# Comparing nanobody variants against a DUF3052 protein

The target is a DUF3052 domain-containing protein from Actinomycetota: MSQKSAVKPLDFKDGQIVQEFLWDQDVDEALREAVAEQTGNELVDEDYADLVDGAIIWWREDDGEVDDLTDCLVDATQNFAGPGVVWVITPKSALPGHVSPFTIESAAQVAGLHATSSVVVAPDWAGIRVQTRDRA

The starting binder is a nanobody, numbered sequentially along its chain: QVQLVESGGALVQPGGSLRLSCAASGRTISDYRMRWYRQAPGKEREWVAYISRDGDFTLYEDSVKGRFTISRDDARNTVYLQMNSLKPEDTAVYYCAAVERIRGRRYTYWGQGTQVTVSS

Backbone model:
């Protein structure tokens, strides 16, 4: 029986290509399926070399330090076709591997991006929406 | 490069128990999240169990939950899969796997597998 859980729709749109970083066995498969359904496209992995419209990053404490997350955010946004969104998804605060919203916001600021407050996106996961900065 | 070698596969009766070992060399497993997979004849390889780097978070595929236990012994550089209440549908080649990220790319390292057969 597949895991059925309440997931929060992420704000990707029909037709978009969304790149997934740091997938592992602990991810929420229902959230991944929801993104693919919203866009009509399978998520592309870290090896995808073409332009993308957005990204999701699964991030746990043991994936690295704040500078490693900064590097991942730069990598995720370098191939954006235009302005776009990265969702950084970390275990909820009571669970192993949780990374604080402050740490994620700090990494986003160093990467030149703007982060929002943390929201629950799946039963065991919180998400922080990170977007490219607008101009003028 | 990490090299992984599974052992402990055997022919067992339904309801029996078996412990698989995954010995690593070349690299220490302390930096890796470790996994077991299995592949039954004519089927795709499927994930079975997962353990975090520090060992305090584990996950299991639904059909093995409550019967199988993954564990790690970083001092012996070895991952284990304790399989209890074995069923004929558990018959498969069992593989352990480690994932490494090098310059943003994910690489999966597999052992060669060990055969588990549960007689019907």
């Amino acid at each position: 029986m597949s895991q059925k859980s309440a997931v929060k729709p992420l704000d990707f749109k029909d037709g978009q290509i969304v790149q997934e970083f740091l997938w592992d066995q602990d991810v929420d498969e229902a959230l991944r399926e929801a993104v693919a359904e919203q866009t009509g496209n399978e998520l592309v992995d870290e090896d995808y070399a073409d332009l993308v419209d957005g990204a999701i990053i699964w991030w746990r404490e043991d994936d690295g330090e704040v500078d490693d997350l900064t590097d991942c955010l730069v990598d995720a946004t370098q191939n954006f076709a235009g302005p776009g969104v990265v969702w950084v998804i970390t275990p909820k605060s009571a669970l192993p591997g949780h990374v604080s919203p402050f740490t994620i916001e700090s990494a986003a600021q160093v990467a030149g991006l703007h982060a929002t407050s943390s929201v629950v996106v799946a039963p065991d996961w919180a998400g922080i929406r990170v977007q490219t900065r607008d101009r003028a | 490069q990490v090299q992984l070698v599974e052992s402990g596969g055997a022919l067992v009766q339904p309801g029996g128990s078996l412990r698989l070992s995954c010995a690593a060399s070349g690299r220490t497993i302390s930096d890796y999240r470790m996994r077991w997979y299995r592949q039954a004849p004519g089927k795709e390889r499927e994930w079975v169990a997962y353990i975090s780097r520090d060992g305090d978070f584990t996950l299991y595929e639904d059909s093995v939950k409550g019967r199988f236990t993954i564990s790690r012994d970083d001092a012996r550089n070895t991952v284990y899969l304790q399989m209890n209440s074995l069923k004929p549908e558990d018959t498969a080649v069992y593989y352990c796997a480690a994932v490494e990220r090098i310059r943003g790319r994910r690489y999966t390292y597999w052992g060669q597998g060990t055969q588990v057969t549960v007689s019907s």

All structures and binding changes here are computed predictions, not measurements.

## 1. Y32L+R106W

Binder Tyr32 makes no steady contact, while Arg106 hydrogen-bonds to the backbone of target Trp23. Were the binder to carry Y32L+R106W, how would it fare?

Likely worse, so the start remains the parent sequence, the best design so far. No reliable binding pose emerges to explain why.

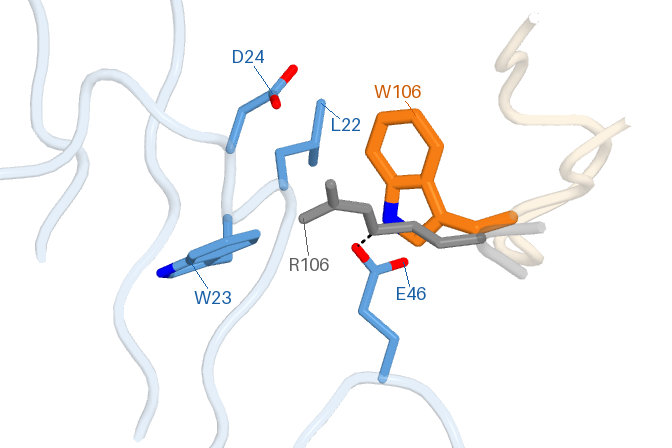
R106W near target Trp23 and Asp24, with the old side chain gray, the new one orange and target residues blue. In every panel, a dashed line is a polar contact in that particular model; the text counts only contacts that most of the models share.

## 2. R53H+R106H

Binder Arg53 rests against target Asp62, and binder Arg106 bonds to target Trp23. Is R53H+R106H an upgrade?

No, more of a predicted sidegrade, and the parent sequence stays. The histidines' placement is uncertain, but neither arginine seems essential.

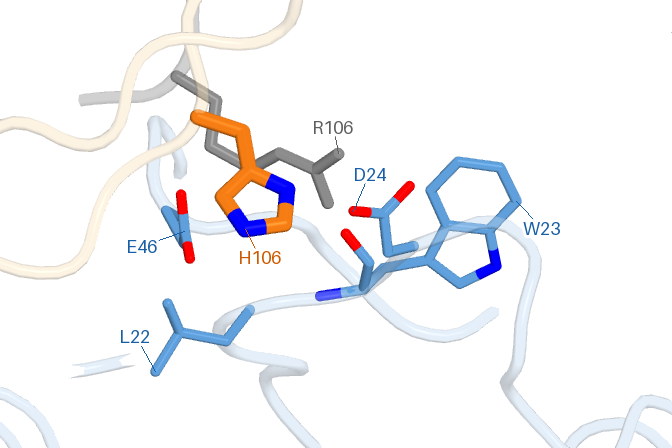
R106H laid onto the parent sequence's pose, near target Leu22, Trp23 and Asp24.

## 3. Y50Q+R53Q+R105L

Binder Tyr50 and Arg53 touch target Gln25 and Asp62, respectively, and binder Arg105 forms a salt bridge with target Asp47. Does Y50Q+R53Q+R105L leave binding intact?

No, it is predicted to impair binding and is dropped. The new contacts are unclear, though losing two positive charges may reduce attraction to this acidic surface.

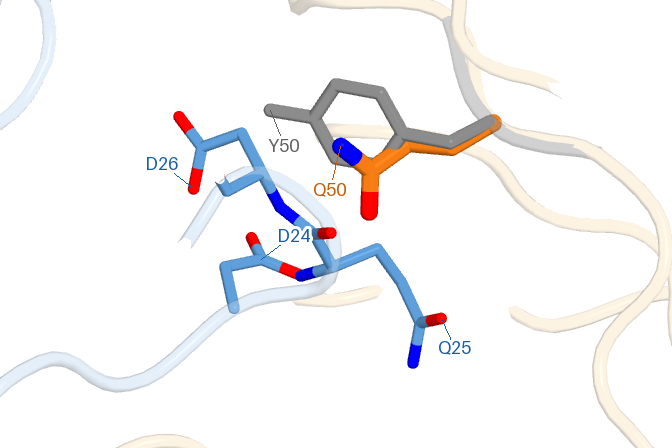
Y50Q overlaid on the parent sequence's pose, beside target Asp24, Gln25 and Asp26.

## 4. R105N+R106H

Binder Arg105 and Arg106 engage target Asp47 and Trp23, respectively. True or false: R105N+R106H would favor binding?

False; it is expected to disfavor binding and is set aside. The pose is uncertain, but R106H appears in the neutral candidate 2, so suspicion falls on losing the binder's Arg105 salt bridge.

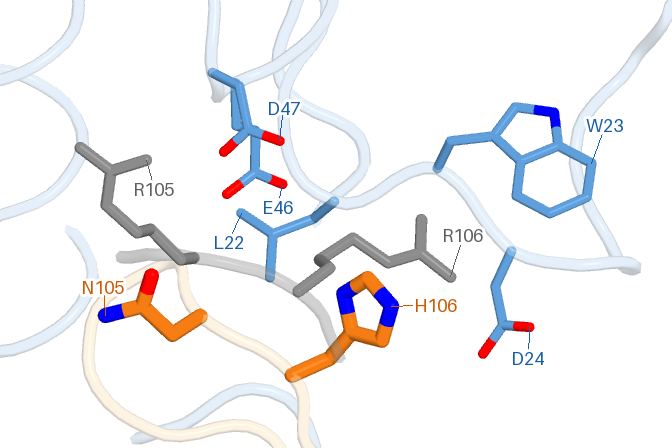
R105N+R106H near target Trp23, Glu46 and Asp47.

## 5. R101V+R106Q

Binder Arg101 lies against target Leu22 and pairs with target Glu46, while binder Arg106 bonds to target Trp23. How would R101V+R106Q change the interaction?

It is predicted to strengthen it, and this candidate becomes the parent sequence. Binder Val101 touches target Leu22 and Asp63, and binder Gln106 keeps the backbone bond, which needs no charge.

Binder Tyr50 shifts from target Gln25 to Asp24, binder Arg53 gains a backbone hydrogen bond with target Asp62, and binder Arg103 reaches target Asp71. Smaller side chains may let the CDR3 loop settle better, though neither edit is tested alone.

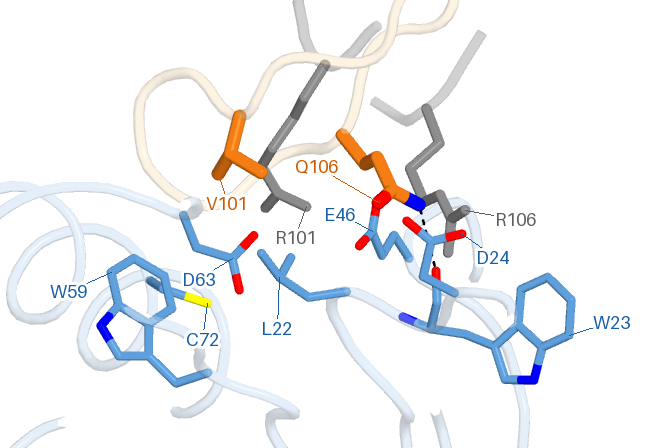
R101V+R106Q among target Leu22, Trp23, Glu46 and Asp63.

## 6. R33Q+Y50P

Binder Arg33 forms salt bridges with target Asp24 and Asp63, touches Asp62 and sits near the target's like-charged Arg60. Binder Tyr50 also meets Asp24. Is R33Q+Y50P harmful or helpful?

Very harmful, by prediction, so both edits are dropped. No dependable pose results. Glutamine cannot form salt bridges, and proline may distort the binder's backbone.

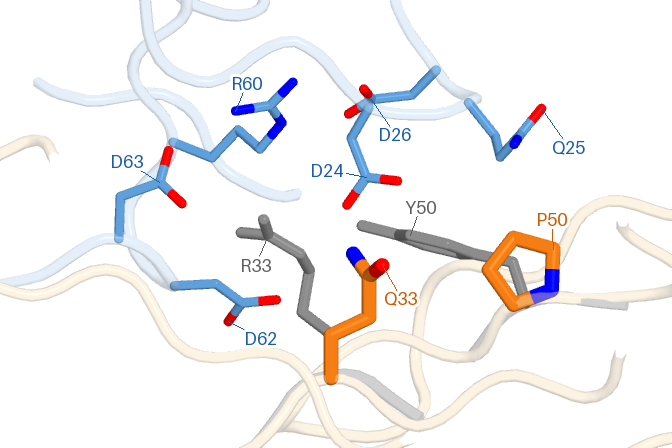
R33Q+Y50P laid onto the parent sequence's pose, near target Asp24, Arg60, Asp62 and Asp63.

## 7. S52K+G104T

Binder Ser52 grazes target Asp62, and binder Gly104 brushes target Leu22, Asp68 and Cys72. How would a binder carrying S52K+G104T fare?

Likely far worse than the parent sequence, which stays. Contacts cannot be assigned, but the long lysine or branched threonine may fit poorly.

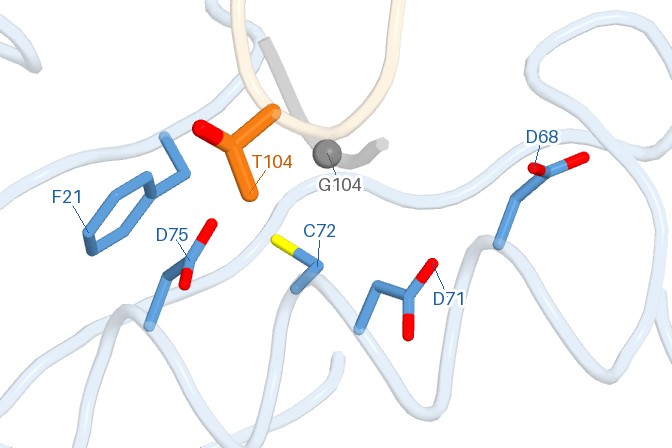
G104T near target Phe21, Asp68, Cys72 and Asp75.

## 8. D56G+V101R+R103G

Binder Asp56 skims target Pro96, binder Val101 touches target Leu22 and Asp63, and binder Arg103 forms a salt bridge with target Asp71. Is D56G+V101R+R103G an upgrade?

No, a large predicted downgrade, and it is discarded. The pose is unresolved, but glycine cannot keep that bridge, and two new glycines may loosen the loops.

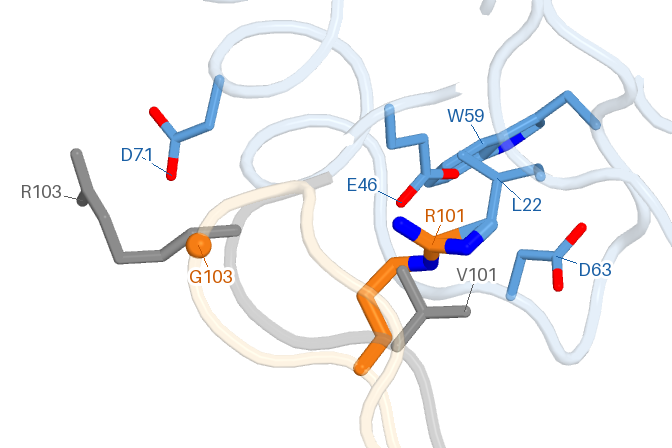
V101R+R103G near target Leu22, Glu46, Asp63 and Asp71.

## 9. V101R+R103G+Q106R

Binder Val101 and Arg103 start with those same contacts, and binder Gln106 bonds to target Trp23. Does V101R+R103G+Q106R leave binding intact?

No, modelled binding suffers, and the parent sequence stands. Binder Arg101 and Arg106 form salt bridges with target Glu46 and Asp24, respectively, while binder Gly103 has no steady partner. Extra salt bridges apparently do not guarantee a better fit.

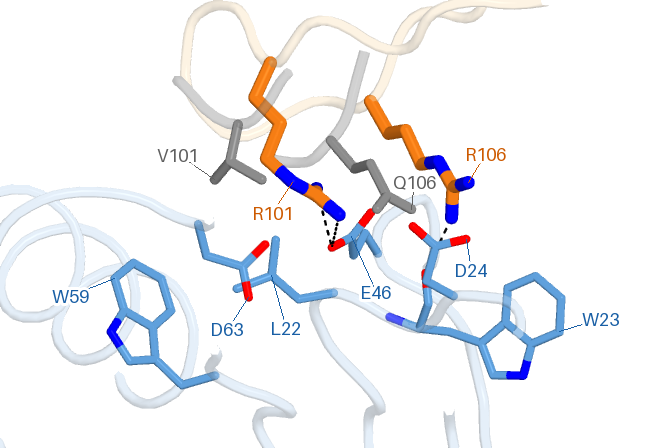
V101R+Q106R among target Leu22, Trp23, Asp24 and Glu46.

## 10. R33Y+D56N

Binder Arg33 pairs with target Asp24 and Asp63, while binder Asp56 just reaches target Pro96. True or false: R33Y+D56N would favor binding?

False; predicted binding falls sharply, and neither edit is kept. No trustworthy pose emerges. With candidate 6, this suggests that the acidic cluster needs binder Arg33, although neither candidate isolates it.

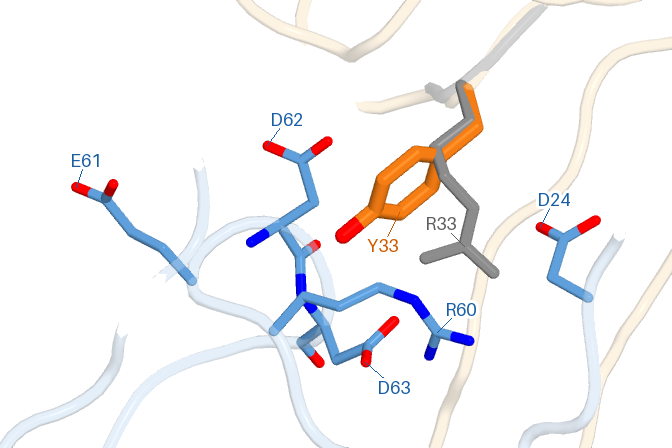
R33Y overlaid on the parent sequence's pose, near target Asp24, Asp62 and Asp63.

## 11. Y50I+G104Y

Binder Tyr50 leans on target Asp24, while binder Gly104 only brushes the target. How would Y50I+G104Y change the interaction?

It is expected to strengthen it greatly, giving a new parent sequence. Binder Tyr104 nestles against target Phe21, Leu22, Cys72 and Asp75, hydrogen-bonding to the last, which binder Arg103 now pairs with too. Target Gln25 touches binder Ile50 and gains a hydrogen bond from binder Trp47. Filling the space beside glycine plausibly helps, but either edit may contribute.

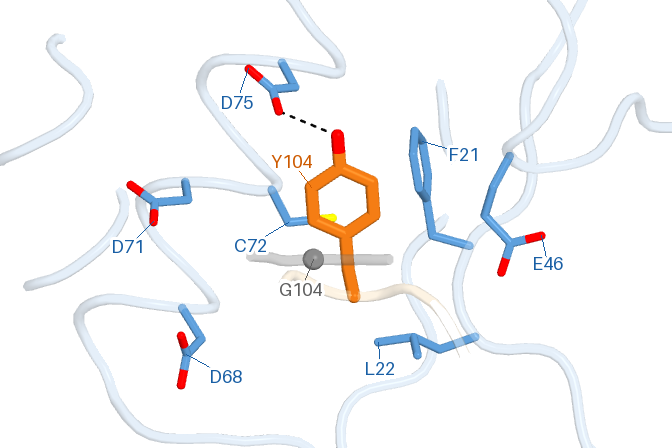
G104Y among target Phe21, Leu22, Cys72 and Asp75.

## 12. D56I+Y104F+Q106S

Binder Asp56 rests on target Pro96, while binder Tyr104 and Gln106 hydrogen-bond to target Asp75 and Trp23, respectively. Is D56I+Y104F+Q106S harmful or helpful?

Harmful, as computed, so the parent sequence holds. Binder Ile56 and Phe104 still meet much the same surfaces, but both hydrogen bonds vanish, and binder Ser106 only grazes target Leu22. Serine may be too short to reach the backbone.

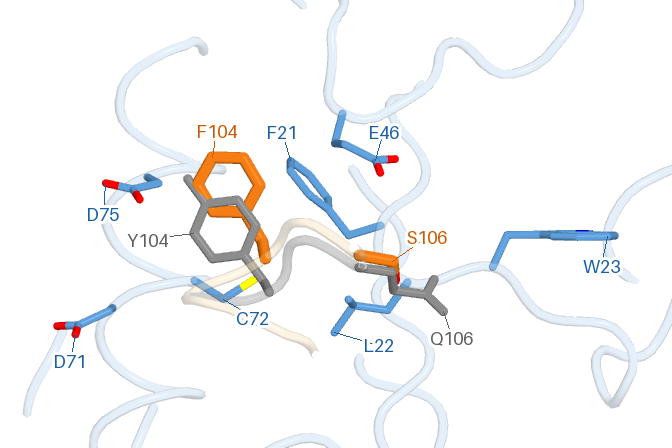
Y104F+Q106S near target Phe21, Leu22, Trp23 and Asp75.

## 13. F57L+Q106R

Binder Phe57 lies against target Asp26, and binder Gln106 contacts target Leu22 and Trp23. Were the binder to carry F57L+Q106R, how would it fare?

Likely far worse, so both edits are dropped. Binder Leu57 meets target Pro96 instead, and binder Leu59 loses target Gln25. Binder Arg106 keeps the backbone bond but trades target Leu22 for Asp24. A looser hold on the target's Gln25–Asp26 loop may contribute.

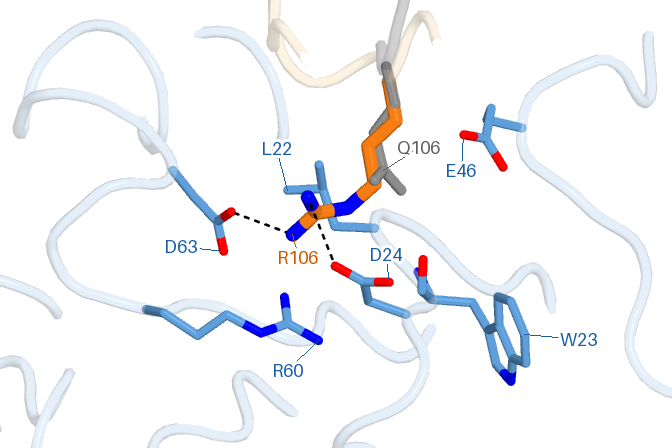
Q106R near target Leu22, Trp23, Asp24 and Arg60.

## 14. D56M+R103K+Y104L

Binder Asp56 touches target Pro96, binder Arg103 bridges target Asp71 and Asp75, and binder Tyr104 covers the target's Phe21 patch while bonding to Asp75. Is D56M+R103K+Y104L an upgrade?

Yes, a predicted upgrade, and it becomes the parent sequence. Binder Leu104 fits against target Phe21, Ile57, Cys72, Asp75 and Ala76. Binder Lys103 keeps only the Asp75 bridge, and binder Met56 hardly touches Pro96. Better hydrophobic packing may outweigh the lost polar contacts, though the three edits cannot be separated.

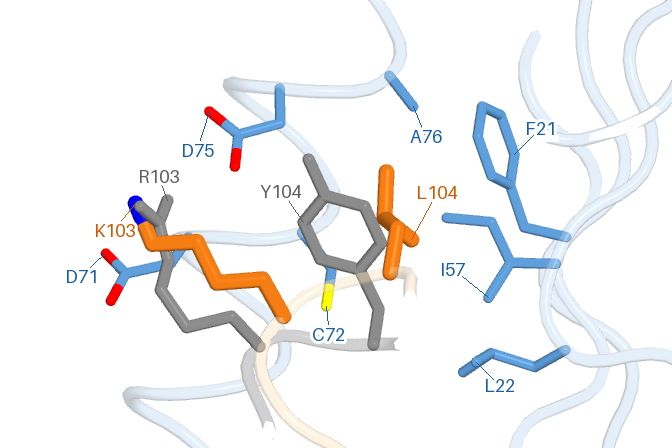
R103K+Y104L among target Phe21, Ile57, Cys72, Asp75 and Ala76.

## 15. I50Q+S52M+V101I

Binder Ile50 contacts target Gln25, binder Ser52 grazes target Asp62, and binder Val101 touches target Leu22 and Asp63. Does I50Q+S52M+V101I leave binding intact?

No, it severely impairs predicted binding and is not kept. Binder Ile101 retains valine's partners and binder Met52 presses on Asp62, but binder Gln50 merely skims target Asp24. Binder Trp47 loses its bond to target Gln25, and binder Phe57 leaves target Asp26, again suggesting that this loop matters.

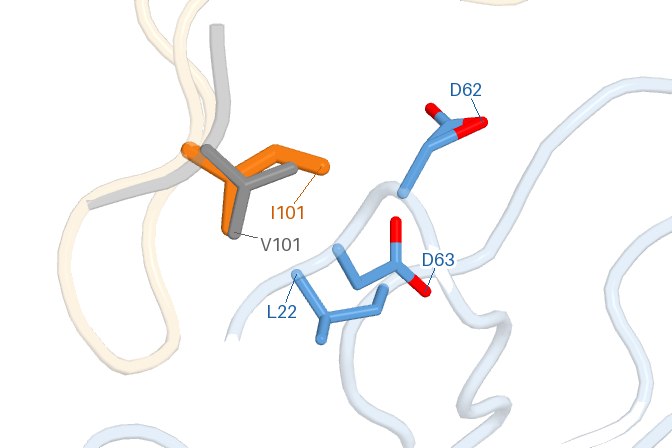
V101I beside target Leu22, Asp62 and Asp63.

## What the predictions favor

Candidate 14 is the best overall, with far better predicted binding than the start. It carries Y50I+D56M+R101V+R103K+G104L+R106Q: QVQLVESGGALVQPGGSLRLSCAASGRTISDYRMRWYRQAPGKEREWVAIISRDGMFTLYEDSVKGRFTISRDDARNTVYLQMNSLKPEDTAVYYCAAVEVIKLRQYTYWGQGTQVTVSS

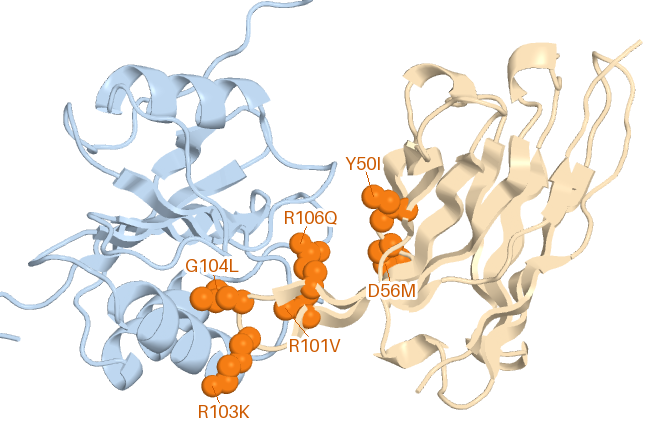
The final complex, with the target pale blue, the binder pale orange and side chains that differ from the start as orange spheres.

The predictions favor well-placed positive charge: binder Arg33 at target Asp24, Asp62 and Asp63, with binder Arg35, Lys103 and Arg105 at target Asp24, Asp75 and Asp47, respectively.

They also favor a sizeable hydrophobic side chain such as leucine at binder position 104, against target Phe21 and the Cys72–Ala76 helix. Compact valine suits binder position 101, and glutamine at 106 reaches the backbone of target Trp23. The binder's nonpolar and aromatic Trp47, Ile50, Phe57 and Leu59 cover target Gln25 and Asp26.

Because edits always come in groups, single-position lessons remain inferences. Still, the predictions argue against removing binder Arg33 or Arg105, restoring arginine at 101 or 106, enlarging Ser52, and placing glycine at 103 or glutamine or proline at 50.